Side-chain changes in a minibinder against an Acidobacteriota protein

The surface covered by the starting binder had two parts: a largely hydrophobic stretch near the target's N-terminus, and a patch of strands and neighbouring segments rich in charged side chains. The target was a carboxypeptidase regulatory-like domain-containing protein from unclassified Acidobacteriota, and the binder was a helical protein of 91 residues.

Target sequence: MGISRRKHVVVCVLCAFCGYSLLAQTNYSLIKGTVFTAEGQSFQGAKVTVIRMDIDAKQQKKTRREAVSDRLGEFAFRLAVGPAKFHLTVEAAGFPKQEKDVEILGDERADVSIVLKK

Starting binder: SKEEEVQELKQKVKQGYKPDPDDELLLENVLQIFIDVLVILADSSLSEEDKRFKLKNALDDLKSFIEDNSKSVQYDHFMKGHKELKKIVMN

Backbone model:
């Protein structure tokens, strides 16, 4: 229950940081994914990078986000509303780099699975 | 000139002109990461250990995103905000 106080403090920082007009944004897209080994086990600690590809190359760098898969192998990105095309790159210790393209057509959730292969 | 650039910006603000799309995209993504922090904090299904992992993940994402956009006029503001947010949610 100490979590409620922390939420209020974070909201205060957000308001001071980004200005109140940015809080009126209501739409977003979600990429949620899971990283597995070839044996079907969830993989924690995979670094997942996403870049939006359907825009000018100089602007693509500005869209780069990253996440690390959790103990269930899960990761998620809250992203701008589509239509949009995203490129995922997955890096995990002991595995070659994996890549995957994801297309989002609106304010929707895309579920993806990444299988790490040696 | 710099004086002409300042006057042009003032006119755009008075007319309600929105910032450059690149600047708006930057601010939008920063906002989405802050929302991720709020969602993690509010998620009652997560253990404290899981929350700390996810919060660290989101804060690292925010830091990397700000650093990738180091040319932004907002860079110093965002880096200061990142340091304060990390102090609040990780300590």
């Amino acid at each position: 229950m100490g979590i409620s106080r922390r939420k209020h403090v974070v909201v205060c920082v957000l308001c001071a940081f980004c200005g109140y007009s940015l809080l009126a944004q209501t739409n977003y897209s979600l990429i949620k994914g899971t990283v597995f080994t070839a044996e079907g086990q969830s993989f924690q600690g995979a670094k997942v990078t996403v870049i939006r590809m359907d825009i000018d190359a100089k602007q693509q760098k500005k869209t780069r986000r990253e996440a690390v898969s959790d103990r269930l192998g899960e990761f998620a990105f809250r992203l701008a509303v589509g239509p949009a095309k995203f490129h995922l790159t997955v890096e995990a210790a002991g595995f070659p780099k994996q890549e995957k393209d994801v297309e989002i057509l609106g304010d929707e959730r895309a579920d993806v699975s990444i299988v790490l292969k040696k | 000139s710099k004086e002409e650039e300042v006057q042009e910006l003032k006119q755009k603000v008075k007319q309600g002109y929105k910032p450059d799309p690149d600047d708006e995209l930057l601010l939008e993504n920063v906002l989405q990461i802050f929302i991720d922090v709020l969602v993690i904090l509010a998620d009652s299904s997560l253990s404290e250990e899981d929350k700390r992992f996810k919060l660290k993940n989101a804060l690292d994402d925010l830091k990397s995103f700000i650093e990738d956009n180091s040319k932004s006029v907002q860079y110093d503001h965002f880096m200061k905000g990142h340091k304060e947010l990390k102090k609040i949610v990780m300590n």

Nothing here was measured: the structures were computed, and each mutation's effect was judged from how a prediction model rated the interface. Every mutant was made from, and compared with, the best sequence so far, called the working design.

1. Ile33→Phe, in helix 2, was predicted to bind far worse. The isoleucine had rested against target Arg65, and the mutant could not be placed reliably. An aromatic ring may have been too bulky beside that arginine.

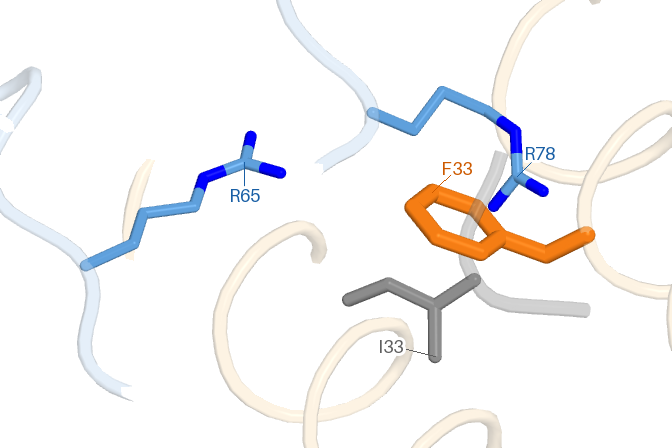
Ile33→Phe beside target Arg65 and Arg78, with the old side chain gray, the new one orange and target residues blue. Throughout, dashed lines are the polar contacts of just the one model drawn; the text counts only contacts that most of the models share.

2. Asn69→Asp, in a binder loop, left predicted affinity about the same. Either side chain lay against target Lys62, so the added negative charge apparently offered little. With only modest changes in contacts elsewhere, the starting sequence remained the working design.

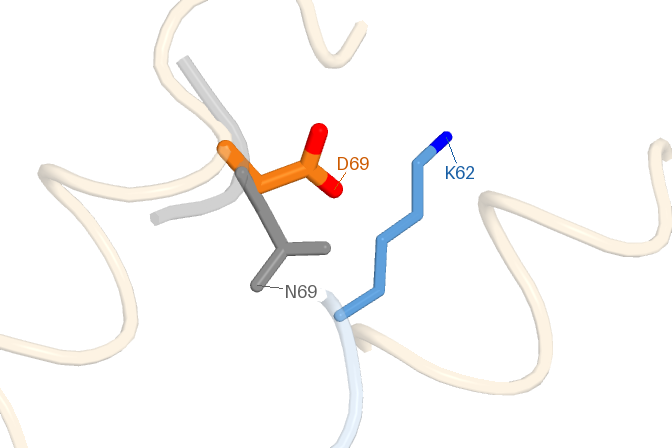
Asn69→Asp with target Lys62.

3. Asp36→Gln, in helix 2, was far inferior by the score. The aspartate had formed salt bridges with target Arg65 and Arg78, both on strands. No dependable complex emerged with glutamine, probably because a neutral amide could not balance those positive charges.

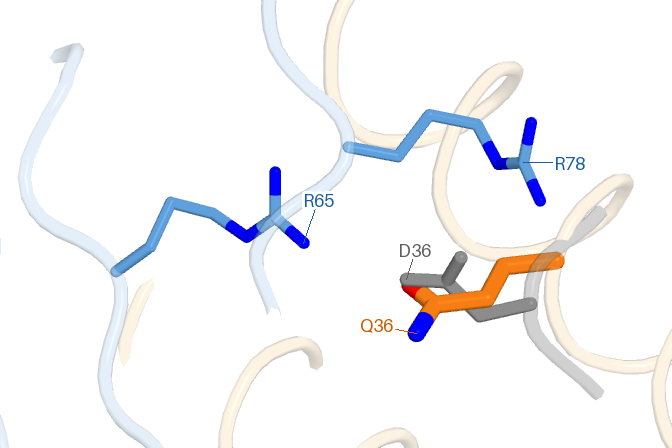
Asp36→Gln, overlaid on the earlier pose, with target Arg65 and Arg78.

4. Val37→Leu in helix 2, together with Asp60→Arg in helix 3, gave a much poorer predicted binder. Val37 had touched target Val10, while Asp60 had only grazed target Glu66. The mutant's position was uncertain, and the larger leucine, the charge reversal or both could have been responsible.

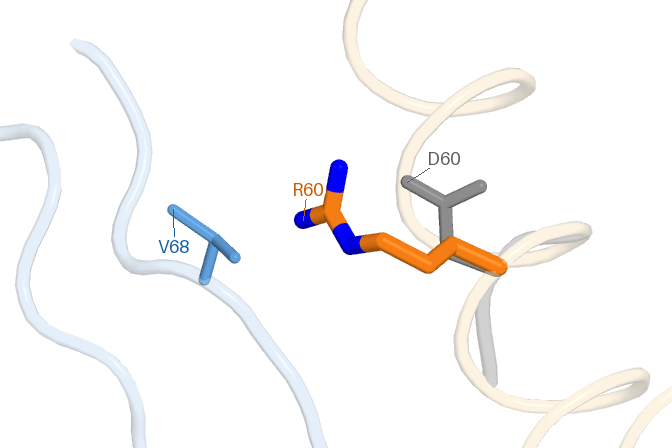
Asp60→Arg, overlaid on the earlier pose, with target Val68.

5. Asn57→Gln, in helix 3, was predicted to weaken binding greatly. Asparagine had fitted against target Ala67 and Val68 and hydrogen-bonded to the Val68 backbone. An extra methylene may have pushed the amide out of register, although there was no trustworthy pose to confirm this.

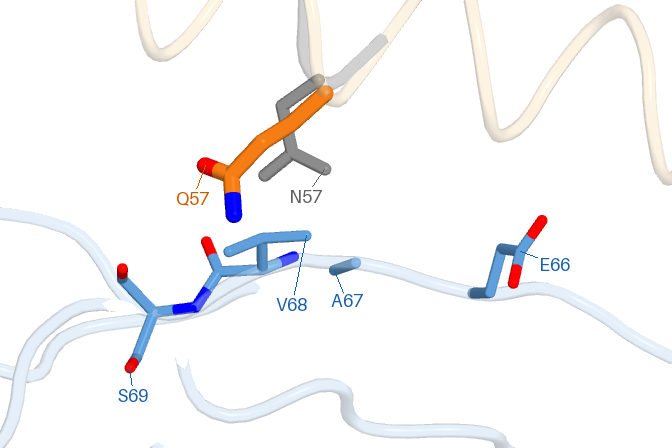
Asn57→Gln, overlaid on the earlier pose, along target Glu66 to Ser69.

6. Asp22→Trp in a loop, with Asp61→Ala in helix 3, lowered predicted affinity. Asp22 had hydrogen-bonded to target Gln59 and paired with Lys62; Asp61 had paired with target Arg65 and bonded to the Glu66 backbone. Removing both carboxylates plausibly explained the unsettled docking, but their effects could not be separated.

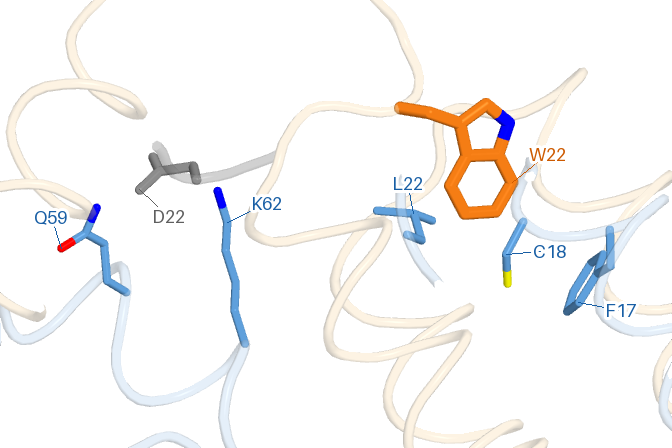
Asp22→Trp, overlaid on the earlier pose, with target Phe17, Gln59 and Lys62.

7. Glu28→Trp, in helix 2, was predicted to bind much worse. The glutamate had merely brushed target Ala80, yet the mutant found no convincing position. So slight a contact did not explain so large a loss.

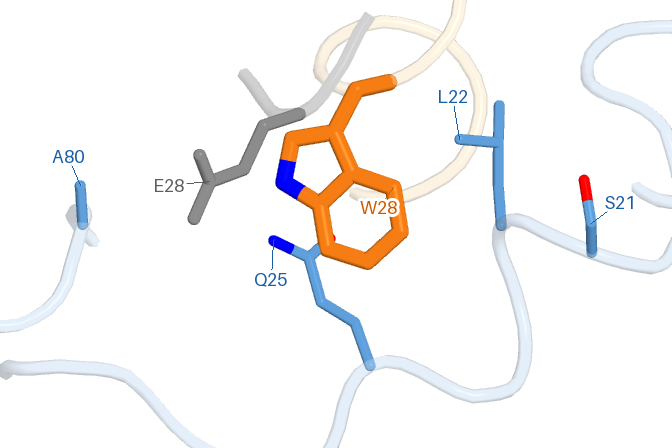
Glu28→Trp, overlaid on the earlier pose, with target Leu22, Gln25 and Ala80.

8. Val89→Leu, in helix 4, was far inferior by the score. Val89 had hydrogen-bonded to target Arg6 through its backbone, which leucine could in principle also do. The mutant's placement was unreliable, for no reason evident in the contacts.

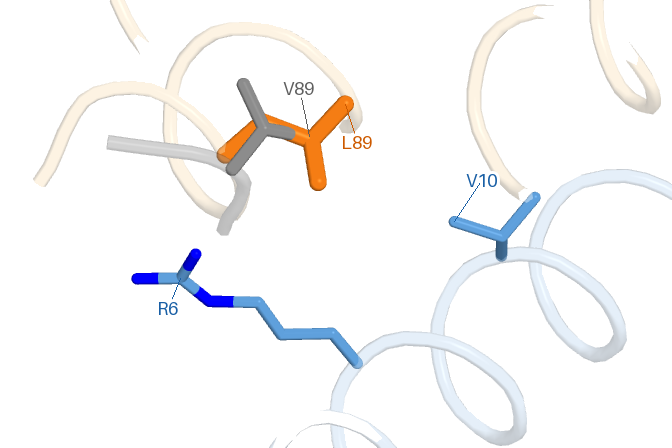
Val89→Leu with target Arg6 and Val10.

9. Asn57→Leu made a far poorer predicted binder, with no well-defined docking. Leucine was similar in size to asparagine but had no polar group to offer the backbone of target Val68. That hydrogen bond may have mattered in this working design.

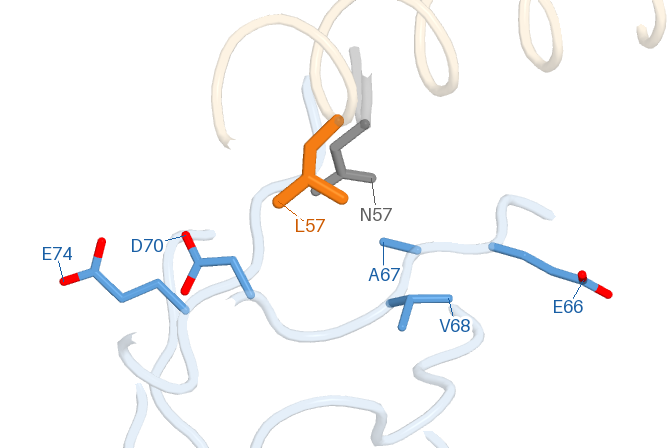
Asn57→Leu with target Glu66, Ala67, Val68 and Asp70.

10. Asn57→Asp sharply lowered predicted affinity and left the pose in doubt. Aspartate kept the shape that had fitted against target Ala67 and Val68, but exchanged a hydrogen-bond donor for a negative charge. This interface perhaps could not absorb that change near target Glu66 and Asp70.

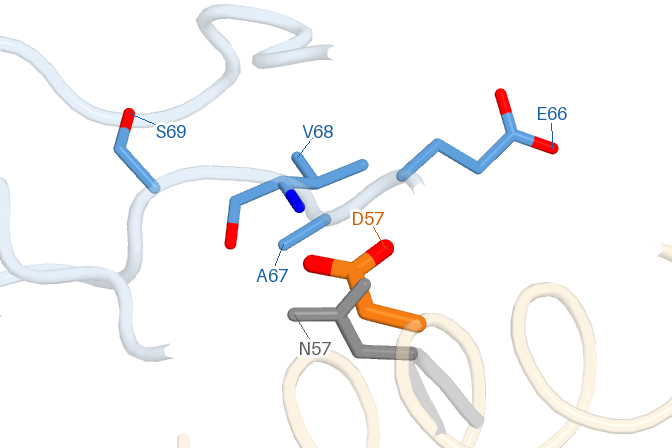
Asn57→Asp, overlaid on the earlier pose, along target Glu66 to Ser69.

11. Asp36→Ala, with Leu85→Tyr in helix 4, was predicted to bind far worse. Alanine could not keep the salt bridges to target Arg65 and Arg78, and tyrosine enlarged a side chain that had met target Val10. No credible complex resulted. The lost charge was a likely cause, as with Asp36→Gln, though tyrosine may have contributed.

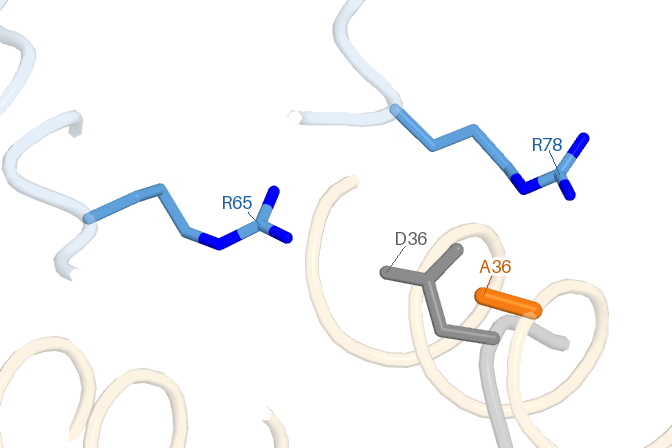
Asp36→Ala, overlaid on the earlier pose, with target Arg65 and Arg78.

12. Gln32→Leu, in helix 2, was predicted to bind far better. Glutamine had contacted only target Arg78, whereas leucine also reached Tyr28 and Leu79. A nonpolar side chain probably suited that combination of ring, leucine and arginine stem. Elsewhere, binder Ser64 switched its hydrogen bond from target Glu66 to Arg64, binder Leu25 and Asn69 made new contacts with target Lys62, and binder Asn57 lost its bond to Val68. This mutant became the working design.

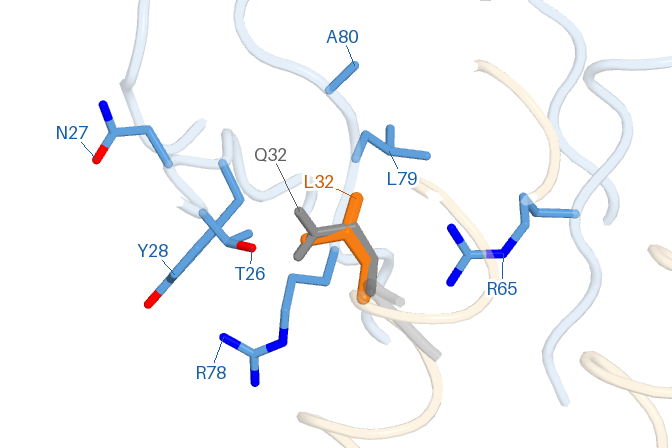
Gln32→Leu with target Tyr28, Arg78 and Leu79.

13. Phe65→Leu in helix 3, with Lys71→Asp in the following loop, raised predicted affinity. Phenylalanine had leaned on target Thr63 and Arg65; leucine lay against Lys62 instead. Binder Lys71 had lacked a steady partner, while aspartate formed a salt bridge with target Lys61. Binder Leu26 and Asn29 also engaged target Lys62, which lost its salt bridge to binder Asp22. Either the repacking or the new charge pair could have helped, and both mutations were carried forward.

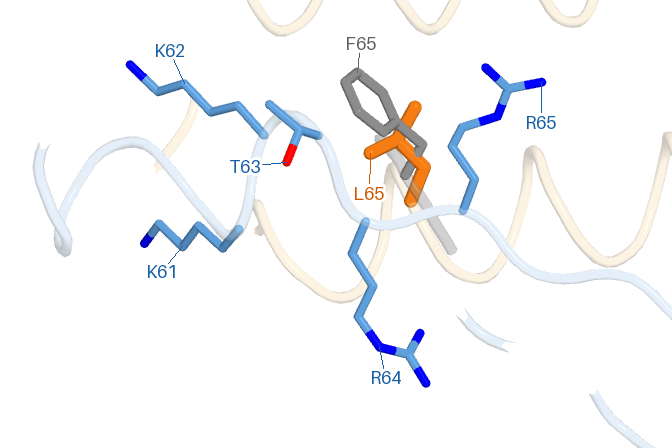
Phe65→Leu along target Lys61 to Arg65.

14. Tyr17→Asp, in a binder loop, was about level by the score and was not kept. Tyrosine had skimmed target Phe17 and Cys18, and aspartate came only just within reach of target Tyr20. One marginal contact seemed to have replaced another.

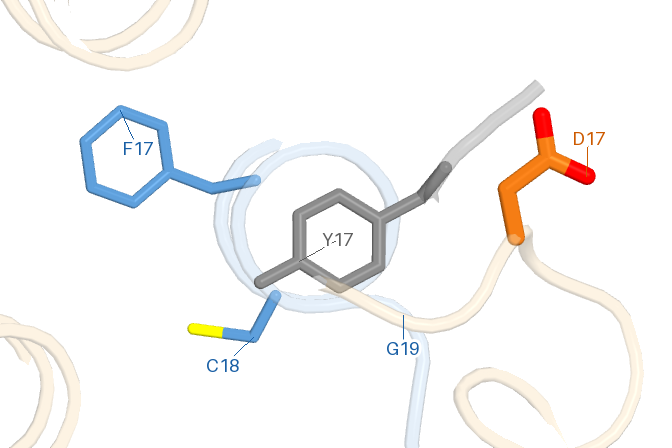
Tyr17→Asp with target Phe17, Cys18 and Gly19.

15. Leu9→Val in helix 1, with Leu27→Phe in helix 2, made no appreciable difference to predicted binding. Leu9 had lightly touched target Val13, and Leu27 had sat against target Cys18. Neither replacement held a steady contact, suggesting that these hydrophobic contacts had contributed little. The working design stayed as it was.

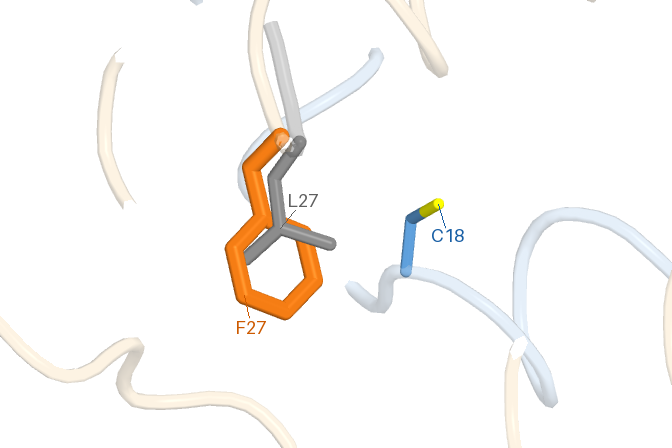
Leu27→Phe with target Cys18.

16. Lys10→Thr in helix 1, with Asn57→Asp, was predicted to bind about equally well and was not retained. Threonine gave up the lysine's contact with target Tyr20 for glancing ones with Cys12 and Ala16. Binder Asn57 had by now regained its hydrogen bond to the target Val68 backbone, and aspartate made one too, while resting on Ala67. The contrast with mutant 10 suggested that the surrounding sequence mattered, whether through the retained mutations or through Thr10.

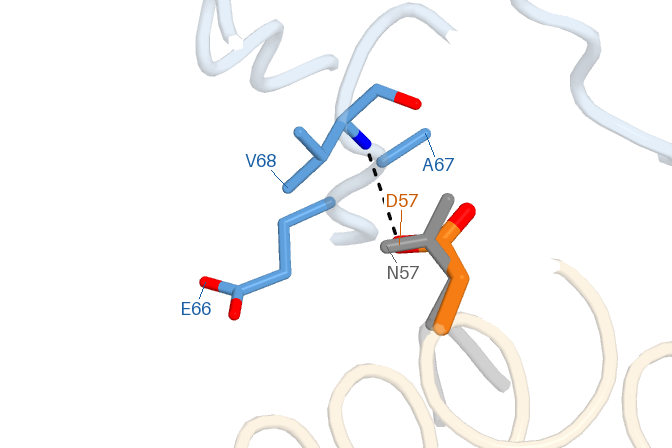
Asn57→Asp with target Glu66, Ala67 and Val68.

17. Tyr17→Phe left predicted affinity essentially unchanged. Without its hydroxyl, the binder's ring lost its faint contact with target Phe17 and Cys18. As with aspartate, this loop position appeared to matter little, and tyrosine stayed.

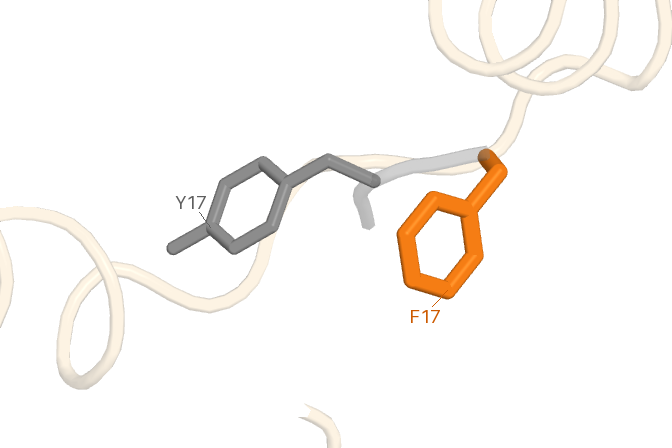
Tyr17→Phe, with the old binder overlaid on the new pose and no target residue near enough to draw.

18. Lys14→Ile, in helix 1, was predicted to strengthen binding. Lysine had made no lasting contact, whereas isoleucine settled against Tyr20 on a target helix, plausibly because its branched hydrocarbon suited the aromatic ring. The pose also shifted, parting binder Leu25 from target Lys62 and Thr63, and binder Leu27 from target Cys18, so the gain may not have been purely local. The mutation was kept.

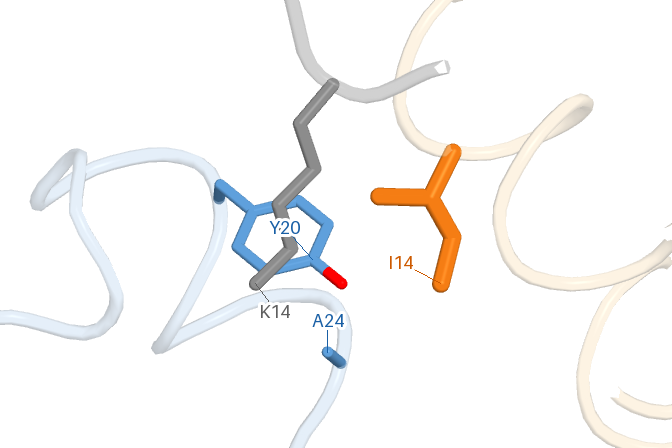
Lys14→Ile, with the old binder overlaid on the new pose, beside target Tyr20 and Ala24.

The best design overall was mutant 18, which carried Lys14→Ile, Gln32→Leu, Phe65→Leu and Lys71→Asp. It was a far better predicted binder than the start, and its interface was modelled with confidence.

Final binder: SKEEEVQELKQKVIQGYKPDPDDELLLENVLLIFIDVLVILADSSLSEEDKRFKLKNALDDLKSLIEDNSDSVQYDHFMKGHKELKKIVMN

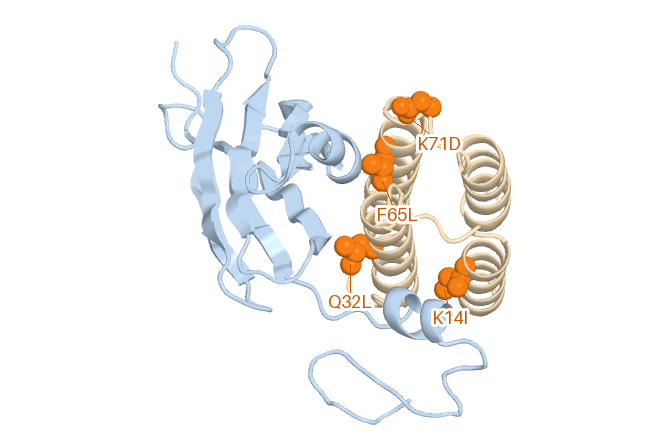
The final complex, with the target pale blue, the binder pale orange and side chains that differ from the start as orange spheres.

What, then, did this target want? The predictions favored acidic side chains facing its basic ones: binder Asp36 with target Arg65 and Arg78, Asp61 with Arg65, Asp68 with Arg64, Asp50 with Arg71, and Asp71 with Lys61. Binder Lys54 supplied the reverse pairing with target Asp70. Helices 2 and 3 carried most of the interface, with Phe53 lying across target Val68 to Asp70, and the short polar side chains of Asn29, Asn57 and Ser64 providing hydrogen bonds.

Around those charges, the predictions favored aliphatic side chains, most clearly binder Leu32 against target Arg78 and Leu79, followed by Ile14 against target Tyr20. Binder Ile33 suited target Arg65, while Leu65 and Asp71 were supported only as a pair.

The predictions argued against neutralizing binder Asp36, placing large aromatic rings at binder positions 28 or 33, or exchanging Val89 for leucine. Asparagine remained the safest choice at position 57, where aspartate was tolerated only in a later sequence and alongside another mutation.